# Fitting a minibinder to a sigma-70 factor

The target is a sigma-70 family RNA polymerase sigma factor from Actinomycetes. Its site mixes greasy helical surfaces with arginines, lysines and small polar groups, so a binder must cover hydrocarbon without leaving charges or hydrogen-bonding groups stranded away from water.

Target sequence: MSEPVNERLRELLAQCAEGNQDAFRALYDHLAPVVFGVALRVLRDRSLAEETAQEVLLTVWRTADRFDPARGSVLGWASTMSHRRAVDVVRSVQSQRRRDHAEGVRSAVPVAAEVEEMVVMGDDAAAVRRCLEGLSTPEREAVQLAYYQGRSYREVAQESGTPEGTVKSRIRTALKRLAACLGVRR

Starting binder, a three-helix design of 63 residues: RVSMVVLLGLMQIAINYTDDEEEKKKLEKLKSRFVKAYFGGGDDYDKAIEIAKEFFDEYLPND

Structure prediction before any mutation:
């Protein structure tokens, strides 16, 4: 009985990979209860679990084209992400500062160019592309790493040899310009 | 039309790059309202856009 649901979720995920926002809304509605439930079981904090679930669902959107149906179902894939992220959040709340056990993120994370290719495949938001062209090169690079790879400001700073304060300032300026360009800032 | 998924992603970046816990809590509440307005059973583009404007007014400094 789960086969029709799995097939529908795969179809929605494929449409997400093409940038279809309505497909993501439908996928979000279907996955959110499971992703939230998994995170809540680990975090035992409703507010943190909601935050974790939203972050996981954004990751599903950003990496929709990386799903491998041979390795399992969409629900299974999203549940695994939720569990892993919730564990990382526990460490952060306990003042671990970093994802000390995120070794799988270190070497498997693609370089910026590979992430940009993934975004182009899933990015049907033409307005975002136009707005990104209005940013300075450092601003665009910082926001692309933060948005598409989920990098923290500390990770961006370490990899680029840039002070953390400078990275934060670049992100803030980039978001100011993007918000204005997208019509959500005066 | 602006992408609601893109706006959600930008909100998450803003929150992740905010250190002040009180400001972070305010931004999280605004993001939650945005999500409820458009995702998870909502479908109110105009309301979601107004909440996004409130979010970025709160996140970005005044003149």
């Amino acid at each position: 009985m789960s086969e029709p649901v799995n097939e529908r979720l795969r179809e929605l995920l494929a449409q997400c990979a093409e940038g279809n926002q309505d497909a993501f809304r439908a996928l979000y509605d279907h996955l959110a209860p499971v992703v939230f439930g998994v995170a809540l079981r680990v975090l035992r904090d409703r507010s943190l679990a909601e935050e974790t679930a939203q972050e996981v669902l954004l990751t599903v959107w950003r990496t929709a084209d990386r799903f491998d149906p041979a390795r399992g179902s969409v629900l299974g894939w999203a549940s695994t992400m939720s569990h892993r992220r919730a564990v990382d959040v526990v460490r952060s709340v306990q003042s671990q500062r970093r994802r000390d056990h995120a070794e799988g993120v270190r070497s498997a994370v693609p370089v910026a160019a590979e992430v940009e290719e993934m975004v182009v495949m899933g990015d049907d938001a033409a307005a975002v592309r136009r707005c990104l062209e209005g940013l300075s090169t450092p601003e665009r690079e910082a926001v692309q790493l933060a948005y598409y790879q989920g990098r923290s400001y500390r990770e961006v700073a370490q990899e680029s040899g840039t002070p953390e304060g400078t990275v934060k300032s670049r992100i803030r300026t980039a978001l100011k310009r993007l918000a204005a360009c997208l019509g959500v800032r005066r | 039309r602006v992408s609601m998924v893109v706006l959600l992603g930008l909100m998450q970046i803003a929150i992740n790059y905010t250190d002040d816990e009180e400001e972070k809590k305010k931004l999280e509440k605004l993001k939650s309202r945005f999500v409820k307005a458009y995702f998870g059973g909502g479908d109110d583009y105009d309301k979601a856009i107004e909440i996004a404007k409130e979010f970025f007014d709160e996140y970005l400094p005044n003149d």

All structures and binding outcomes here are computed, not measured in the lab. Each variant is built on, and compared with, the best design so far, called the template. Changes are always to the binder, and target residues are marked as such.

## 1. K36L

Could K36L strengthen binding?

Prediction: Yes, it likely does. In helix 2, the binder's lysine has no lasting partner, whereas leucine rests against target L75, plausibly shielding a greasy patch. The binder's V5 also gains contact with target V42, and its Y38 with target R41, so the benefit may extend beyond one side chain. K36L enters the template.

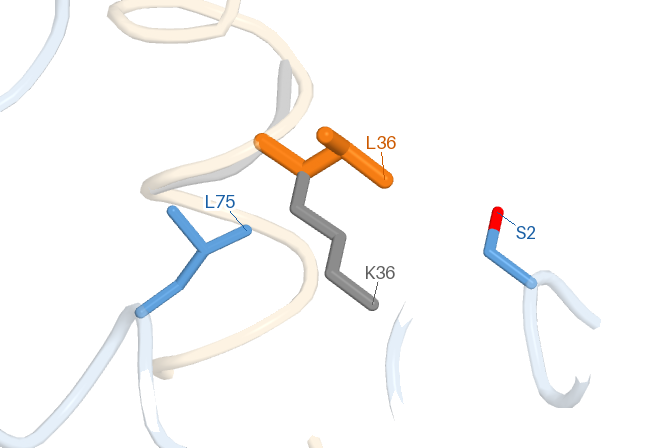
K36L beside target S2 and L75, with the old binder laid onto the new pose, the old side chain gray, the new one orange and target residues blue. Each close-up shows one of several predicted models, with close polar atoms joined by dashes; the text goes by what most predictions agree on, which may be fewer bonds.

## 2. L10N/D19A/L60E

Is the effect of L10N/D19A/L60E on affinity enhancing, neutral or detrimental?

Prediction: Strongly detrimental, and the model cannot place the binder reliably. In the template, the binder's L10 in helix 1 meets target L175 and L178. In the loops, its D19 forms a salt bridge with target K168, and its L60 lies along target R172, K176 and R185. Making two leucines polar and deleting a charge pair could each hurt, but their shares cannot be separated.

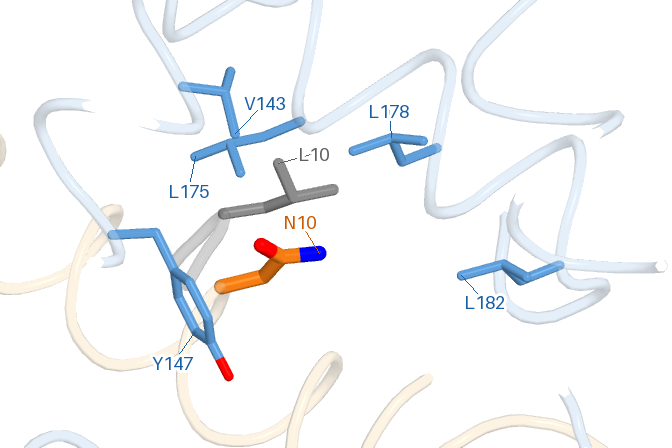
L10N with target V143, Y147, L175, L178 and L182.

## 3. V6F

How does V6F rate as a change to binding?

Prediction: Neutral, most likely. The helix 1 valine touches target V119 and V128, while phenylalanine reaches target V120, V128, L132, Y147 and L182. Meanwhile, the binder's F39 loses target V34 and G37, which may offset the broader fit. The template keeps valine.

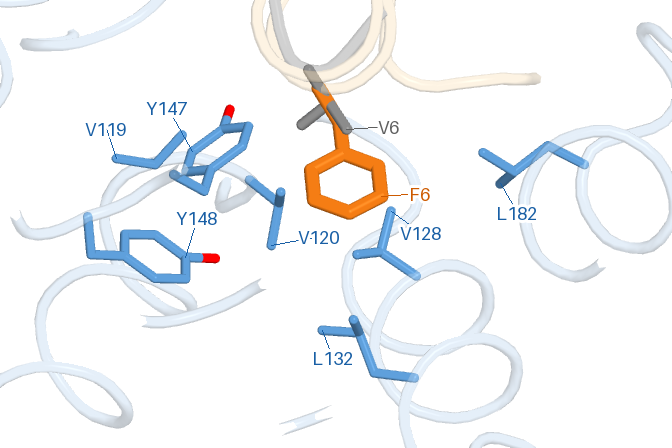
V6F among target V119, V120, V128, L132, Y147 and L182.

## 4. I13W

Does I13W leave binding intact?

Prediction: No, it impairs binding severely. The helix 1 isoleucine nestles among target A146, Y147, I171 and L175. Tryptophan keeps these and adds target V143, but the binder's V5, Q12 and Y17 each lose a contact. The bulky ring probably displaces the helix from an already filled pocket.

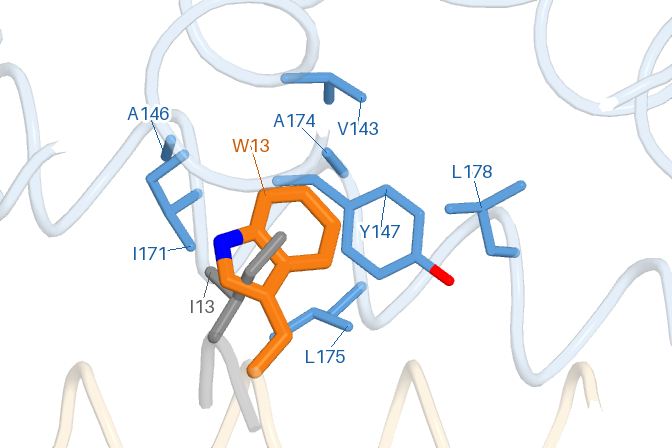
I13W among target V143, A146, Y147, I171 and L175.

## 5. L10Y/D43Y/L60F

Does L10Y/D43Y/L60F lose affinity for the target?

Prediction: Yes, affinity falls. The binder's Y10 adds target Y147 and L182 to the leucine's partners, and its F60 adds target L175 but loses a backbone hydrogen bond to target R185. Binder loop position 43 has no stable contact before or after. Burying a tyrosine hydroxyl or removing an acid could be costly, though neither is isolated here.

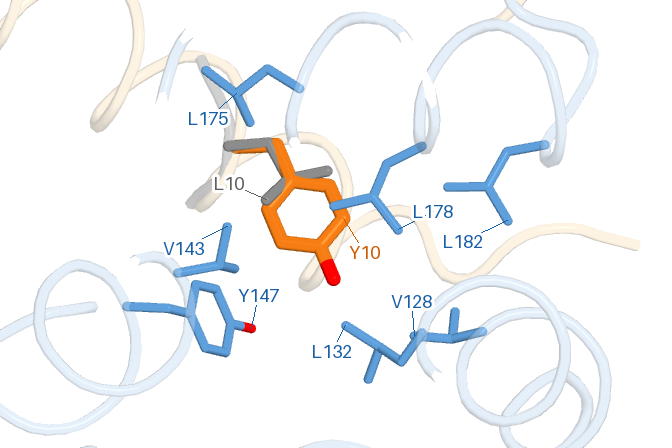
L10Y with target Y147, L175, L178 and L182.

## 6. S32D/L60F

Could S32D/L60F boost binding?

Prediction: Yes, a gain is likely. In helix 2, aspartate keeps the serine's hydrogen bond to target S73, adds one to target N6 and touches target L75. The binder's F60 again reaches target L175, this time retaining the backbone bond to target R185. The binder's S3 and V6 also engage target M121. Either change could account for the gain, and both enter the template.

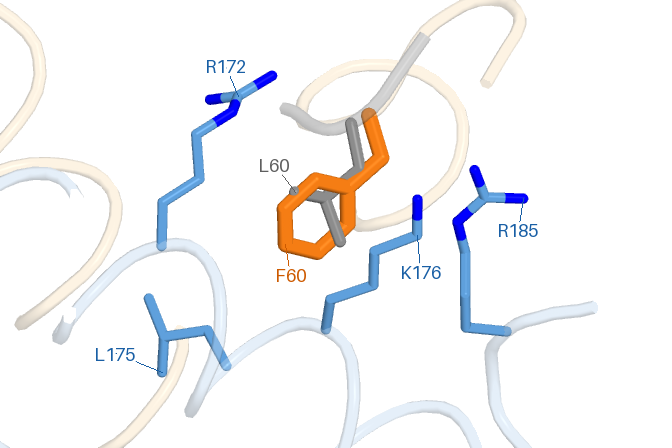
L60F against target R172, L175, K176 and R185.

## 7. D43N

Would you class D43N as enhancing, neutral or detrimental?

Prediction: Detrimental. Neither loop residue holds a steady contact, and the binder's S3 and V6 lose target M121. Local contacts do not explain the decline. Since asparagine is similar in size but uncharged, a longer-range attraction to the target's basic residues may be missing.

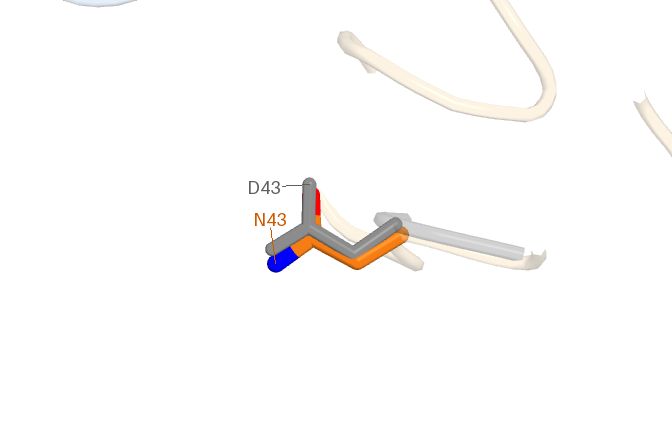
D43N, with the old binder laid onto the new pose and no target residue near enough to draw.

## 8. D32S/K53F/P61E

How would you rate D32S/K53F/P61E for binding?

Prediction: Harmful, most likely. Restoring serine at binder position 32 keeps the bond to target S73 but gives up target N6 and L75. In helix 3, the binder's F53 spreads from target V184 onto G183 and R185, while its E61, like the proline, finds no regular partner. The result fits a useful role for the aspartate without proving it.

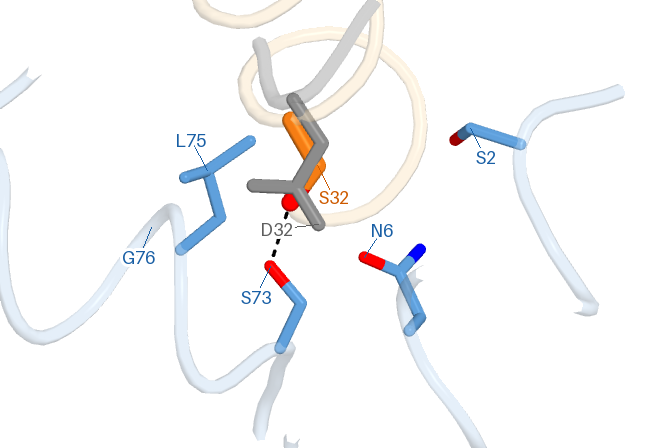
D32S near target N6, S73 and L75.

## 9. Q12F

Does binding survive Q12F undiminished?

Prediction: No, it weakens. The helix 1 glutamine hydrogen-bonds to target T80 and H83. Phenylalanine touches both but cannot supply those bonds, and the binder's K31 also loses its bond to target T80. This patch seems to want a polar partner.

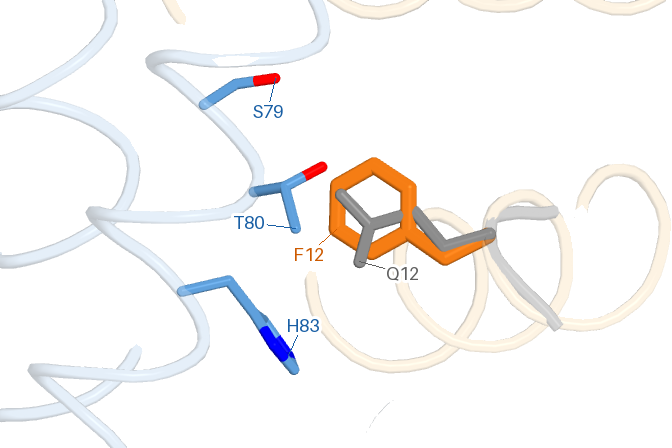
Q12F beside target S79, T80 and H83.

## 10. V5R/L7M/R33Q

Does V5R/L7M/R33Q give up affinity?

Prediction: Yes, a great deal. In helix 1, the binder's V5 lies against target R41 and V42. Arginine there pairs with target D123 but loses target V42 and approaches the positive charges of target R41 and R44. The binder's M7 adds target L182 to V184, and its Q33 in helix 2 loses a faint contact with target S2. Charge repulsion is a plausible cause, although three changes share the result.

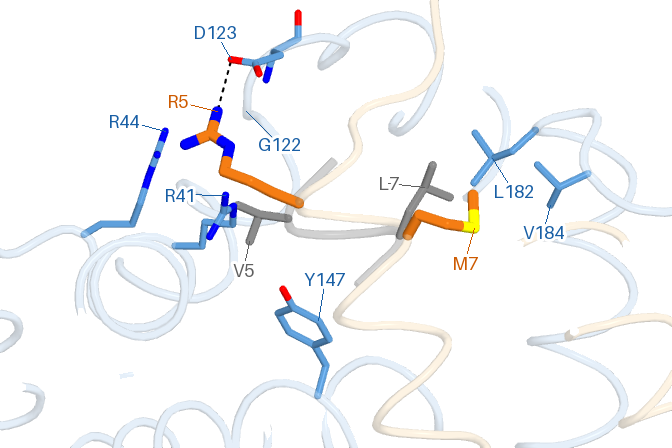
V5R and L7M with target R41, R44, D123, L182 and V184.

## 11. D32F/F56Y

Could D32F/F56Y tighten binding?

Prediction: No, it likely reduces binding sharply, and the pose moves. The binder's F32 forfeits the aspartate's bonds to target N6 and S73 and finds no lasting replacement. In helix 3, its Y56 keeps target A179 and V184 but loses R185. Stripping a polar patch of its partner and bringing a hydroxyl to a greasy one may both contribute.

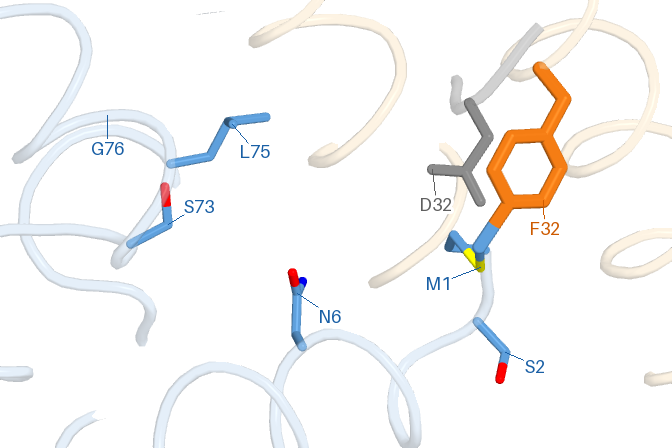
D32F near target S2, N6, S73 and L75.

## 12. Y59F

Is Y59F enhancing, neutral or detrimental to affinity?

Prediction: Neutral. Both helix 3 residues lean on target L175 and bond to target R172 through the backbone, so the hydroxyl appears dispensable. The binder's contacts with target M121 and its backbone bond to target R185 disappear without evident cost. The template keeps tyrosine.

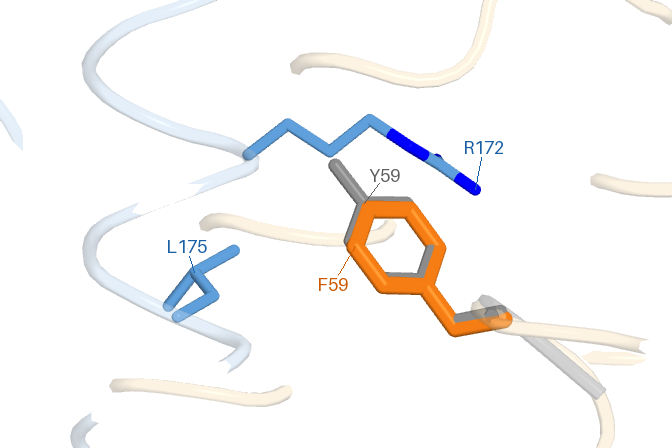
Y59F beside target R172 and L175.

## 13. R1Q

What rating does R1Q earn for binding?

Prediction: Neutral, most likely. Arginine and glutamine at the binder's N-terminus both merely graze target D124, so the charge probably contributes little. The template is unchanged.

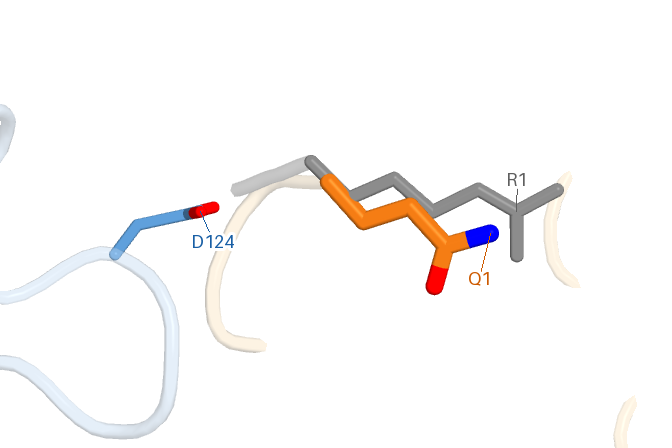
R1Q near target D124.

## 14. A52L

Does A52L leave binding intact?

Prediction: No, it is greatly impaired. Both helix 3 residues touch target V184, so the extra bulk finds no new partner, while the binder's I13 loses target L175. Leucine may crowd the interface or the binder's own core, though the contacts do not settle this.

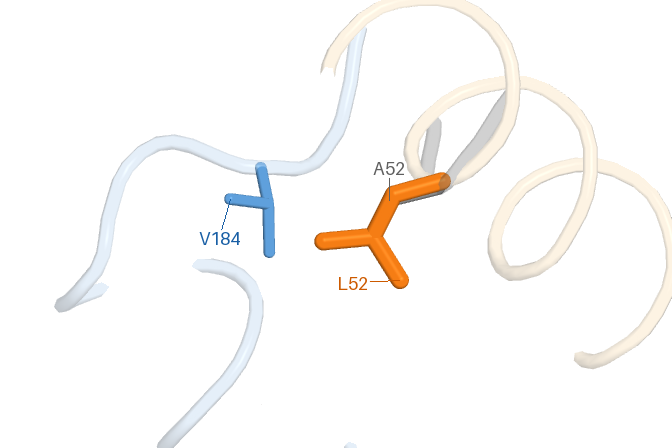
A52L against target V184.

## 15. V6F/K29N/D63E

Does V6F/K29N/D63E lose affinity?

Prediction: No, it gains affinity. The binder's F6 trades target M121 for L132, Y147 and L182 while keeping V128. In helix 2, its N29 only brushes target S2 and E3, as the lysine does. At the C-terminus, the longer glutamate keeps the salt bridge to target K176 and adds one to target R185. That added reach is an appealing explanation, since V6F alone is neutral on an earlier template, but no change is isolated here. All three are kept.

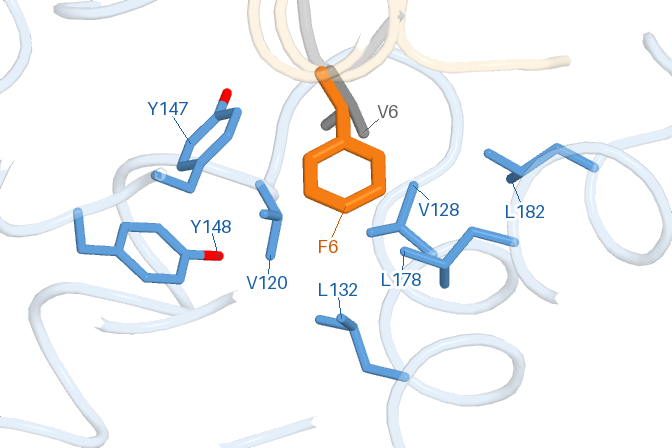
V6F among target V128, L132, Y147 and L182.

## The resulting design

The best design overall carries V6F/K29N/S32D/K36L/L60F/D63E. It is predicted to bind far better than the start, with a confidently modelled interface.

Final binder: RVSMVFLLGLMQIAINYTDDEEEKKKLENLKDRFVLAYFGGGDDYDKAIEIAKEFFDEYFPNE

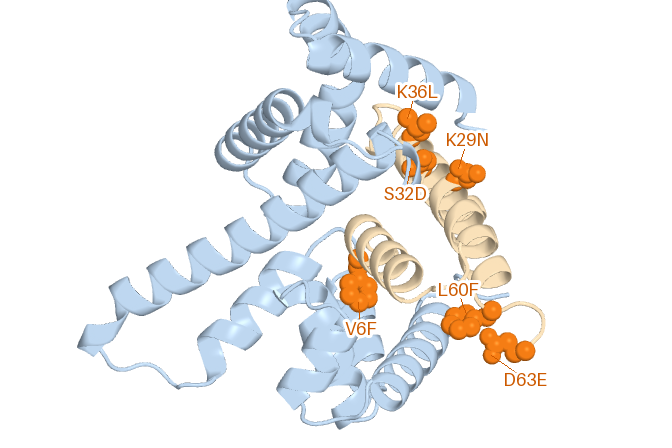
The whole final complex, with the target pale blue, the binder pale orange and side chains that differ from the start as orange spheres.

## What this target wants

The predictions favor a fitted hydrophobic face on helix 1: binder L10 against target L175 and L178, I13 against target A146 and Y147, and valine or phenylalanine at binder position 6 near target V128. Elsewhere they favor binder L36 on target L75, a small A52 and nonpolar F56 at target V184, and an aromatic ring at binder position 59 beside target L175, which F60 also covers.

Polar patches appear to need matching partners: binder Q12 for target T80, and D32 for target N6 and S73. The best model also sets acids against basic residues, pairing binder D19 with target K168, D43 with target R41, and E63 with target K176 and R185.

The single changes argue against large side chains at binder positions 13 and 52, phenylalanine at 12 and loss of the acid at 43. Less certainly, the combined changes argue against a positive charge at binder position 5 and polar groups at 10. Extra contacts alone do not ensure stronger predicted binding, as size and chemistry must also suit the patch.